Mutational analysis of a minibinder against an SRPBCC family protein

The starting design is an 84-residue helical minibinder, modelled against an SRPBCC family protein from Pseudomonadota.

Target sequence: MSQQRIDVVQEFRKPVEEVFAYLADHNNLTKVFGIPVKRVRDGQGDVNGVGSVRSMGFAPLAVEETVVGVVQNQSIDYEITRGGGPLKNHHGRLTFTKTASGSRVQWSITFESPLPVVGTVVRQVLKQGLSMGLRKIA

Starting design: DLSKEFSSEVVKKIKEKLIKLLKKNKSDSSVYKKVLDLVENNPPPSHMYPALTVAEIIELLAQGNDEEAEKLMKSLEEVMKKMQ

Modelled complex:
Amino acid sequence: MSQQRIDVVQEFRKPVEEVFAYLADHNNLTKVFGIPVKRVRDGQGDVNGVGSVRSMGFAPLAVEETVVGVVQNQSIDYEITRGGGPLKNHHGRLTFTKTASGSRVQWSITFESPLPVVGTVVRQVLKQGLSMGLRKIA
Amino acid sequence: DLSKEFSSEVVKKIKEKLIKLLKKNKSDSSVYKKVLDLVENNPPPSHMYPALTVAEIIELLAQGNDEEAEKLMKSLEEVMKKMQ
């Protein structure tokens, strides 16, 4: 099983609170990825908080991701909980940092793949998609 | 639209890796021929969704699991119609 890691960093000229609120809202992720994304289960206390679930993509190949950790204005952790294709043991984390000119987001993803070549293709596709998606909304 | 976001160089690298994997696992199945045609003549769109599913289909073919590969190929074809 091949282990893979992606780290994408994007600077924003916006306050960290604004960027966090935008990316924490599941329904805004359509604008990042260019595919349908909808919240399909509300979180505990916050509709986009811990326990909330988003559906991403088109039936019958849609995947679900569940938020498993939130630190307000600092981090969001999530995992694939349904579907996910070749991704095994997937974990995603967004980290938000205040900067002198605004804010910075680091989007980190780890996963495993049963084949190294397939895992490398998946890593390249995810890295490009995240980088371009974050740049689009910056 | 993210469909145009991948550079031609990234698309070329992904295509080369997928073709190498297909050549290693050559098959007479109809699914294999469909996937090969898709990769050679219609590279995956720039967003990650179809490329991930193509990679999984190739992996299933490599494992000899043609039945599941065919099921995924049908699902991919259905999704691609919705994306065009």

The binder's N-terminal loop and helix 1 lie along the target helix bearing Val121, Val125 and Gln128. Helix 3 runs through the middle of the largely hydrophobic site, from target Phe33 to the loops at Pro86 and Leu115, and helix 4 covers the target loop from Phe58 to Leu61. All structures and binding outcomes here come from prediction rather than measurement.

Each variant is built on and compared with the template, the best design so far. Mutated residues belong to the binder, and the residues they contact to the target.

The first variant changes leucine 2 to glutamine and glutamate 59 to methionine. Leu2 rests on target Gly34, and Glu59 on Pro114 and Leu115. By the model's reckoning, it is a weaker binder than the template. No reliable pose emerges, so the loss cannot be traced to either site.

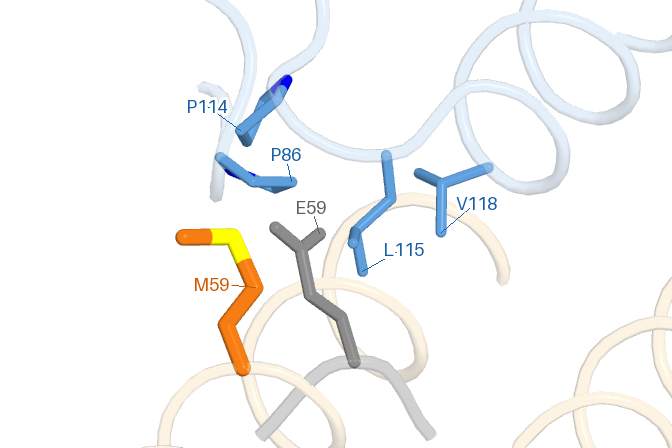
Glutamate 59 to methionine near target Pro86, Pro114, Leu115 and Val118, with the old side chain gray, the new one orange and target residues blue. Throughout, dashed lines are the polar contacts of just the one model drawn; the text follows the consensus of the predictions, so the two can differ.

The next changes glutamate 56 and glutamate 59 to alanine, where helix 3 meets target Gly85, Pro86, Pro114 and Leu115. The predicted interaction loses much of its strength, and the binder's placement is uncertain. Alanine may be too short to bridge to these loops.

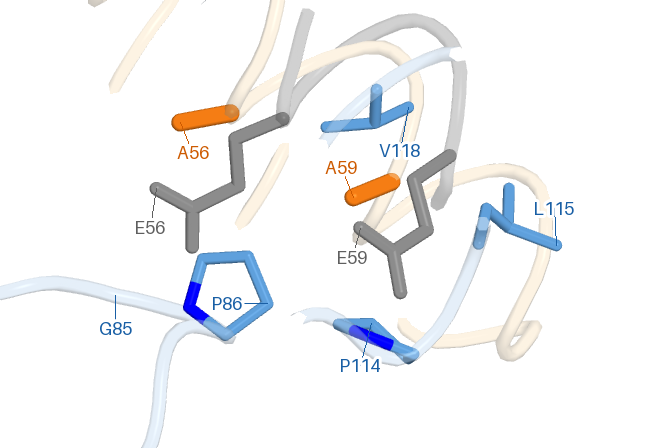
Glutamate 56 and glutamate 59 to alanine, near target Gly85, Pro86, Pro114 and Leu115.

Phenylalanine 6 to serine is combined with glutamate 56 to phenylalanine and lysine 82 to histidine. Phe6 lies on target Val125 and Gln128, Glu56 on Gly85 and Pro86, and Lys82 on Phe58, with a hydrogen bond to the Ala59 backbone. Against the template, this variant likely loses on binding. Without a dependable pose, the cause stays open.

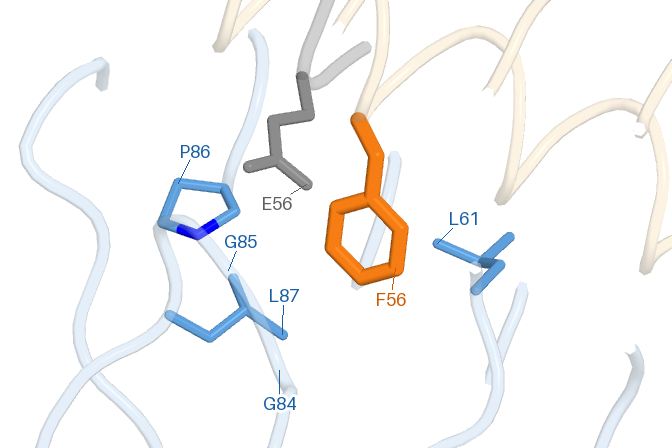
Glutamate 56 to phenylalanine, near target Leu61, Gly85 and Pro86.

Leucine 52 to glutamine, glutamate 56 to valine and serine 75 to alanine alter residues that touch target Val122, the Gly85 loop, and Pro60 with Leu61, respectively. No effect on affinity is expected. Gln52 reaches Val122 and Val125, Val56 meets Pro86 and Val118, and Ala75 keeps both partners. Preserved packing may explain the tie, and the starting design remains the template.

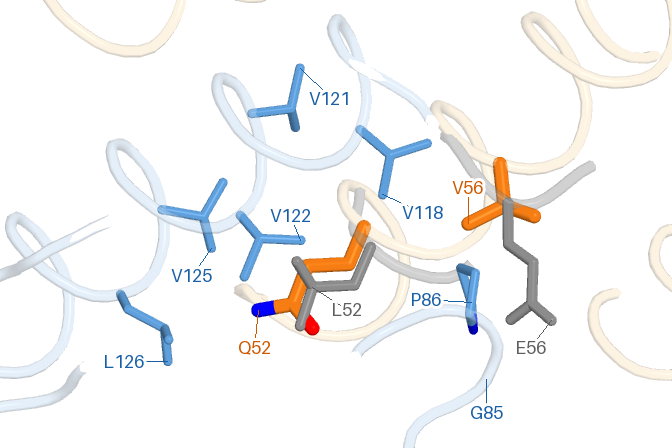
Leucine 52 to glutamine and glutamate 56 to valine, near target Pro86, Val118, Val122 and Val125.

Lysine 17 to alanine, at a contact with target Val121, accompanies glutamate 56 to aspartate and serine 75 to alanine, beside Pro86 and Pro60. The variant is predicted to bind about as tightly as the template. The pose shifts, Ala17 meets Val117, and binder Ile14 takes over Val121. Asp56 keeps Gly85 and Pro86, while Ala75 retains only Leu61. Gains and losses appear to cancel.

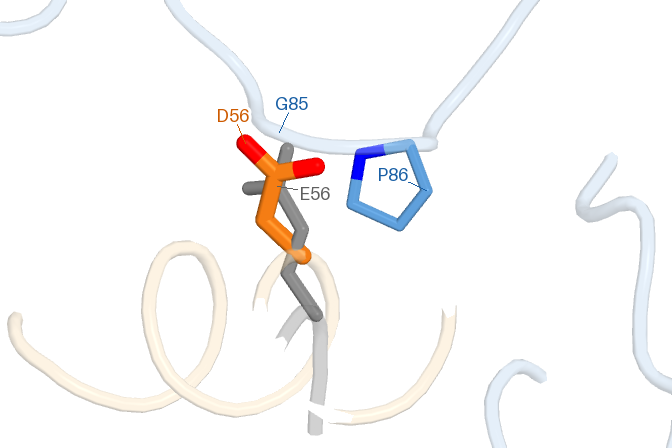
Glutamate 56 to aspartate, beside target Gly85 and Pro86.

Another variant changes lysine 17 to tryptophan, alanine 51 to lysine, glutamate 56 to serine and glutamate 78 to tyrosine. The original residues contact target Val121, Val125, the Gly85 loop and Pro60, in that order. After these mutations, the binder is expected to lose affinity. Its pose is unresolved, though placing a charge against nonpolar Val125 is one plausible cost.

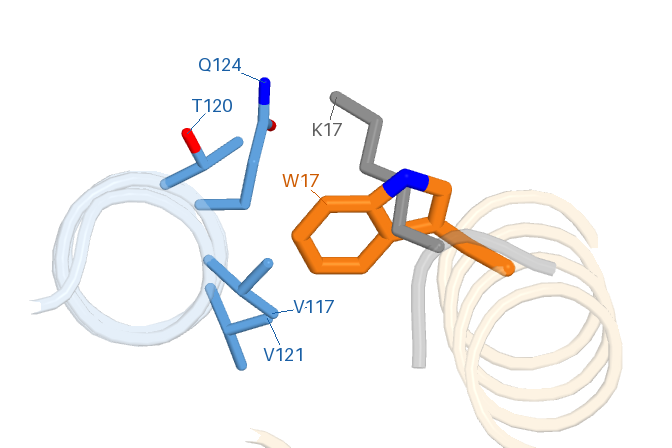
Lysine 17 to tryptophan, near target Val117, Thr120, Val121 and Gln124.

Leucine 2 to tyrosine and histidine 47 to asparagine join lysine 17 to alanine and serine 75 to alanine. Leu2 touches target Gly34, His47 grazes Ile35, Lys17 meets Val121, and Ser75 meets Pro60 and Leu61. The model rates this variant level with the template. Tyr2 finds no stable partner, Asn47 brushes Val125, and the alanines again touch Val117 and Leu61. The contacts given up seem dispensable.

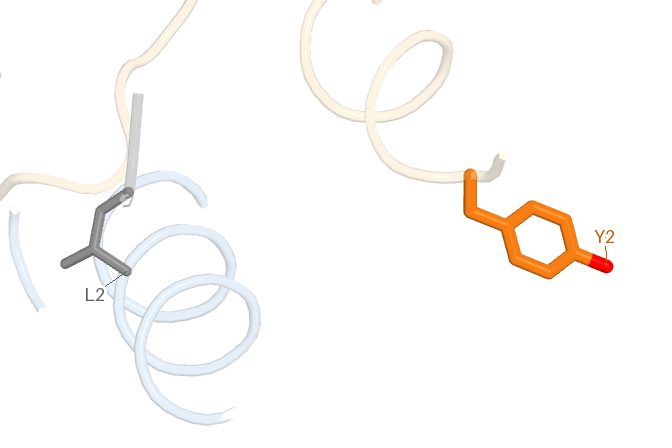
Leucine 2 to tyrosine, with the old binder overlaid on the new pose and no target residue close enough to draw.

Lysine 4 to isoleucine, tyrosine 49 to phenylalanine and glutamate 78 to lysine come next. Lys4 has no steady partner, and Glu78 touches target Pro60. Tyr49 lies against Gly57 and Leu61 and hydrogen-bonds to the backbone of Phe58, Leu61 and Ala62. The modelled interaction keeps the template's strength. Lys78 disengages, and Phe49, lacking the hydroxyl, trades its hydrogen bonds for packing around Ile35, Met56 and Val63. New contacts from Ile4 to Phe33 and Met132 may help compensate.

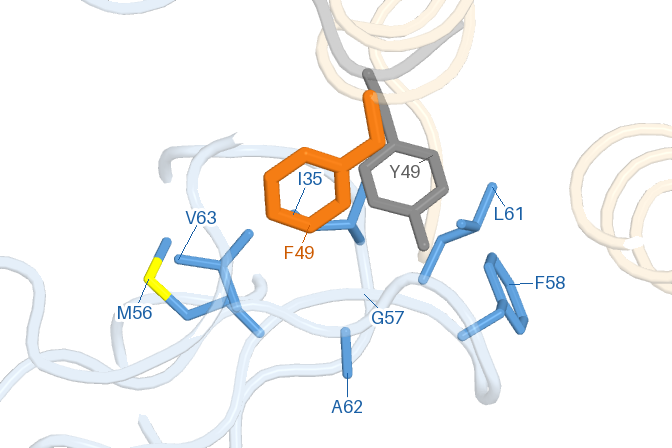
Tyrosine 49 to phenylalanine, among target Ile35, Met56, Gly57, Phe58, Leu61 and Val63.

Leucine 52 to phenylalanine and threonine 53 to leucine are made with leucine 76 to methionine and glutamate 78 to lysine. Leu52 contacts target Val122, Thr53 contacts Leu61, Leu76 grazes it, and Glu78 touches Pro60. This variant likely loses to the template on binding by a wide margin. No trustworthy pose results. Since Lys78 appeared in a tie, crowding by the other side chains is the likelier explanation.

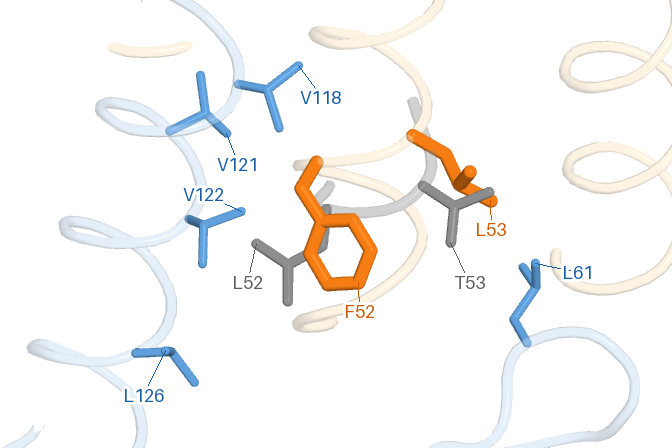
Leucine 52 to phenylalanine and threonine 53 to leucine, near target Leu61, Val122 and Leu126.

Tyrosine 49 to arginine, threonine 53 to methionine and leucine 76 to phenylalanine all alter neighbours of target Leu61, including the tyrosine that bonds to its backbone. The predicted effect on affinity is detrimental, and the model settles on no pose. The space around Leu61 may not suit added bulk or charge.

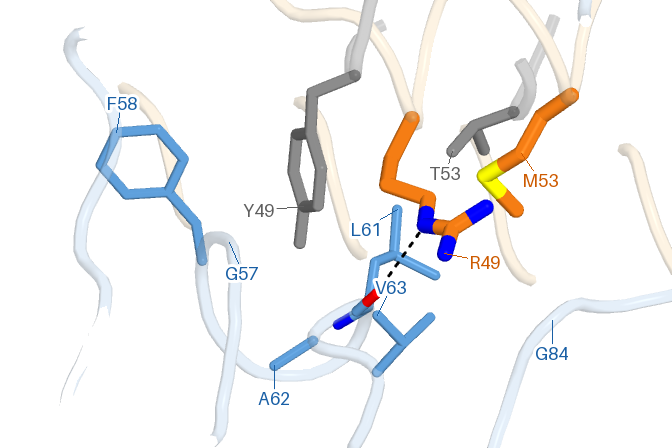
Tyrosine 49 to arginine and threonine 53 to methionine, near target Gly57, Phe58, Leu61 and Ala62.

Histidine 47 to arginine, glutamate 56 to aspartate and lysine 82 to leucine change a glancing contact with target Ile35, the packing at Pro86, and the contacts with Phe58 and Ala59. The variant is computed to bind less tightly than the template. Arg47 has no lasting partner, while Asp56 stays in place. Leu82 still covers Phe58 but cannot hydrogen-bond to Ala59, which may contribute to the loss.

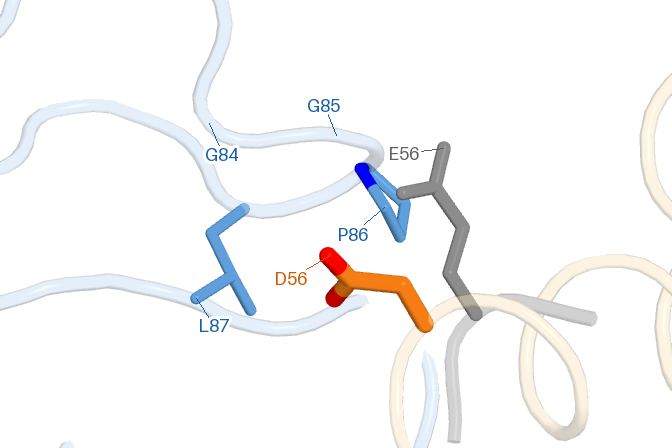
Glutamate 56 to aspartate, beside target Gly84, Gly85, Pro86 and Leu87.

Methionine 48 to leucine is paired with serine 75 to tryptophan. Met48 nestles among target Phe33, Val125 and Leu126, and Ser75 faces Pro60 and Leu61. A large loss in affinity is expected, with no credible pose. Tryptophan may overfill a site that accepts serine and alanine, or branched leucine may fit less well than flexible methionine.

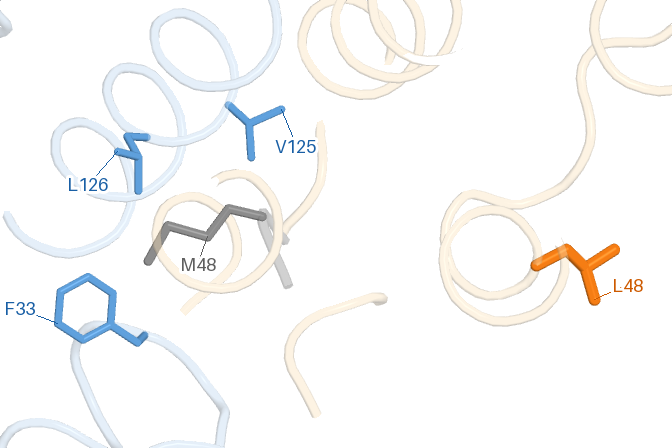
Methionine 48 to leucine, overlaid on the earlier design's pose with target Phe33, Val125 and Leu126.

Phenylalanine 6 to leucine is paired with glutamine 63 to leucine. Phe6 rests on target Val125 and Gln128, while Gln63 makes no consistent contact. By the model's reckoning, this is a much stronger binder, and it becomes the template. Leu6 only skims Gln128, Leu63 skims Leu115, and binder Glu56 now reaches Val118. These light contacts do not account for so large a gain, although a nonpolar residue should suit the surface at Leu115.

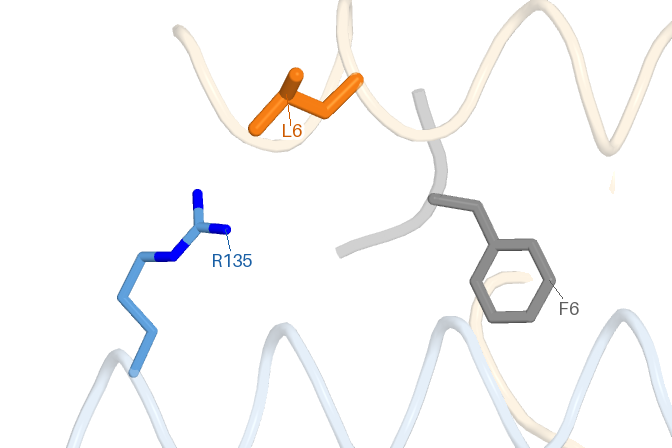
Phenylalanine 6 to leucine, with the old binder overlaid on the new pose and target Arg135 drawn.

Glutamate 56 to valine and glutamate 78 to aspartate shorten side chains that now touch target Pro86 and Val118, and Pro60, respectively. The predicted interaction is far weaker than the template's. The pose shifts, Val56 moves to Leu61, Asp78 disengages, and binder Glu59 loses its hydrogen bond to Val117. Valine 56 appeared in an earlier tie, so any cost it carries probably depends on context.

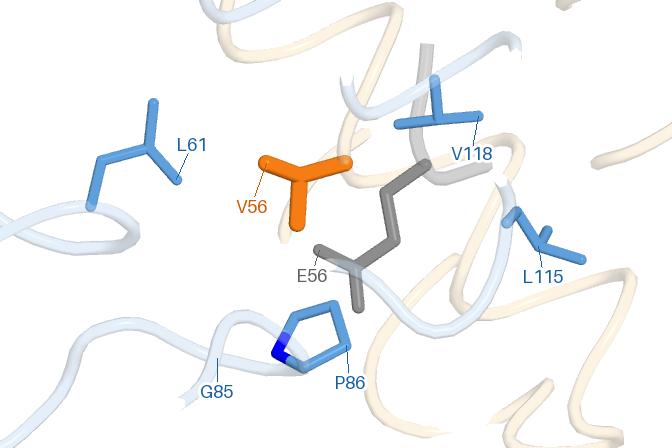
Glutamate 56 to valine, near target Leu61, Pro86, Leu115 and Val118.

Serine 3 to glycine and lysine 82 to glutamine affect a faint contact with target Met132 and the contacts with Phe58 and Ala59. The variant likely ties on binding, and the template stands. Gly3 still grazes Met132, and Gln82 preserves both the packing and the backbone hydrogen bond. A long donor side chain appears sufficient there, even without a charge.

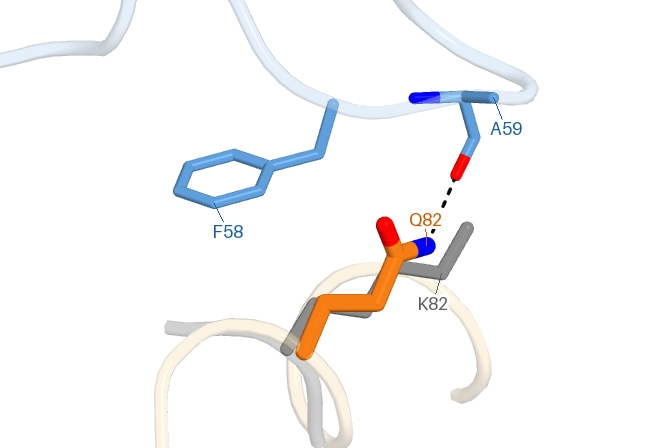
Lysine 82 to glutamine, beside target Phe58 and Ala59.

Lysine 4 to histidine, glutamate 5 to aspartate and glutamate 59 to glutamine follow. Lys4 and Glu5 lack steady partners, while Glu59 lies along target Leu115 to Val117 and hydrogen-bonds to the Val117 and Val118 backbone. The expected effect on affinity is beneficial, and all the mutations enter the template. His4 bonds to the Lys31 and Val32 backbone and packs against Val32, Phe33, Gly34 and Lys136, while Asp5 brushes Met132. Gln59 contacts Pro114, Leu115 and Val118 and bonds to the Leu115 backbone. Anchoring the N-terminal loop may help, as may an amide that can both donate and accept hydrogen bonds.

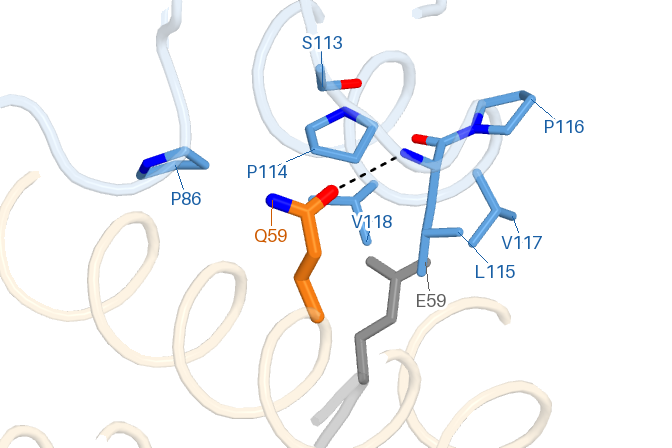
Glutamate 59 to glutamine, near target Ser113, Pro114, Leu115, Val117 and Val118.

Histidine 4 to serine, aspartate 5 to arginine, tyrosine 49 to phenylalanine and glutamate 78 to asparagine are then combined. His4 holds the target around Phe33, Tyr49 bonds to the Phe58 and Leu61 backbone, and Asp5 and Glu78 skim Met132 and Pro60. The variant is predicted to bind far less tightly. Ser4 makes only a hydrogen bond to the Phe33 backbone, Phe49 loses its bonds, Arg5 still skims Met132, and Asn78 disengages. Unlike in the earlier tie with Phe49, position 4 offers no packing to compensate, which may explain the difference.

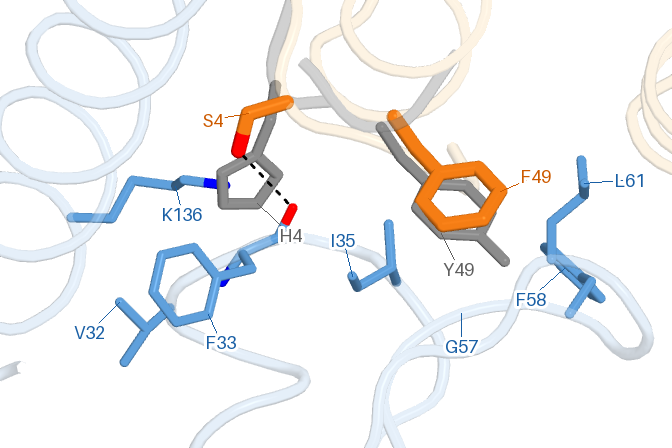
Tyrosine 49 to phenylalanine and histidine 4 to serine, near target Val32, Phe33, Phe58 and Leu61.

Leucine 6 to methionine, alanine 51 to methionine, glutamate 56 to aspartate and alanine 62 to leucine form the next variant. Leu6 touches target Val125 and Gln128, Ala51 touches Val125, Glu56 meets Gly85 and Pro86, and Ala62 grazes Leu115. A gain in affinity is expected, and this becomes the template. Both methionines lie on Val125, Asp56 keeps Pro86, and Leu62 now packs against Leu115. Fuller hydrophobic coverage plausibly outweighs the hydrogen bonds lost from binder His4 to Val32 and Ser7 to Gln128.

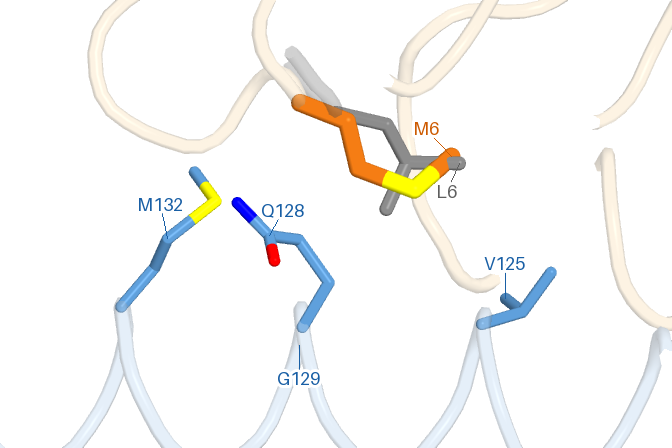
Leucine 6 to methionine, near target Val125, Gln128, Gly129 and Met132.

Histidine 4 to isoleucine is paired with methionine 51 to valine. His4 bonds to the target Lys31 backbone and contacts Phe33, Gly34 and Lys136, while Met51 covers Val125. The model rates this a much weaker binder than the template. Ile4 meets Phe33 and Met132 but cannot form the side-chain hydrogen bond, and Val51 scarcely reaches Val125. Either change could be responsible.

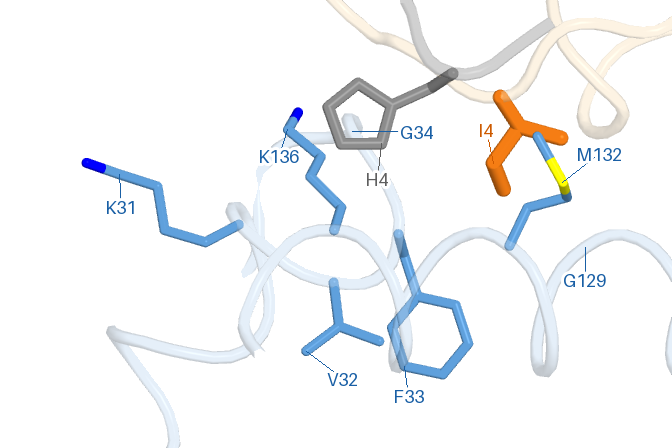
Histidine 4 to isoleucine, near target Lys31, Phe33, Gly34, Met132 and Lys136.

The best design overall is therefore the last template, carrying His4, Asp5, Met6, Met51, Asp56, Gln59, Leu62 and Leu63. Its interface is modelled with confidence, and it is predicted to bind far better than the starting design.

Final design: DLSHDMSSEVVKKIKEKLIKLLKKNKSDSSVYKKVLDLVENNPPPSHMYPMLTVADIIQLLLLGNDEEAEKLMKSLEEVMKKMQ

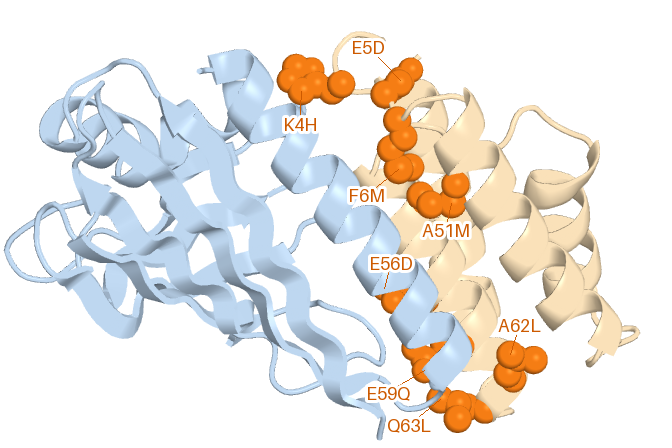
The final complex, with the target pale blue, the binder pale orange and side chains that differ from the start shown as orange spheres.

For this target, the predictions favor nonpolar coverage of its hydrophobic surfaces, combined with hydrogen bonds to its exposed backbone. Binder Met6, Met48, Met51 and Leu52 cover the helix around target Val125, while Leu62 and Leu63 cover Leu115. The favored polar anchors are histidine at binder position 4 for target Lys31, tyrosine at 49 for Phe58 and Leu61, glutamine at 59 for Ser113 and Leu115, and lysine or glutamine at 82 for Ala59. Aspartate or glutamate suits position 56, beside target Pro86. Near target Leu61, small residues are favored at 53 and 75, with binder Val79 and Met83 covering target Phe58.

The predictions weigh against enlarging binder positions 53, 75 and 76, placing lysine at 51, cutting both 56 and 59 to alanine, and giving up the hydrogen bonds at 4, 49 or 82 without compensation. Because every variant combines mutations, these preferences are inferences, and none isolates the effect of a single residue.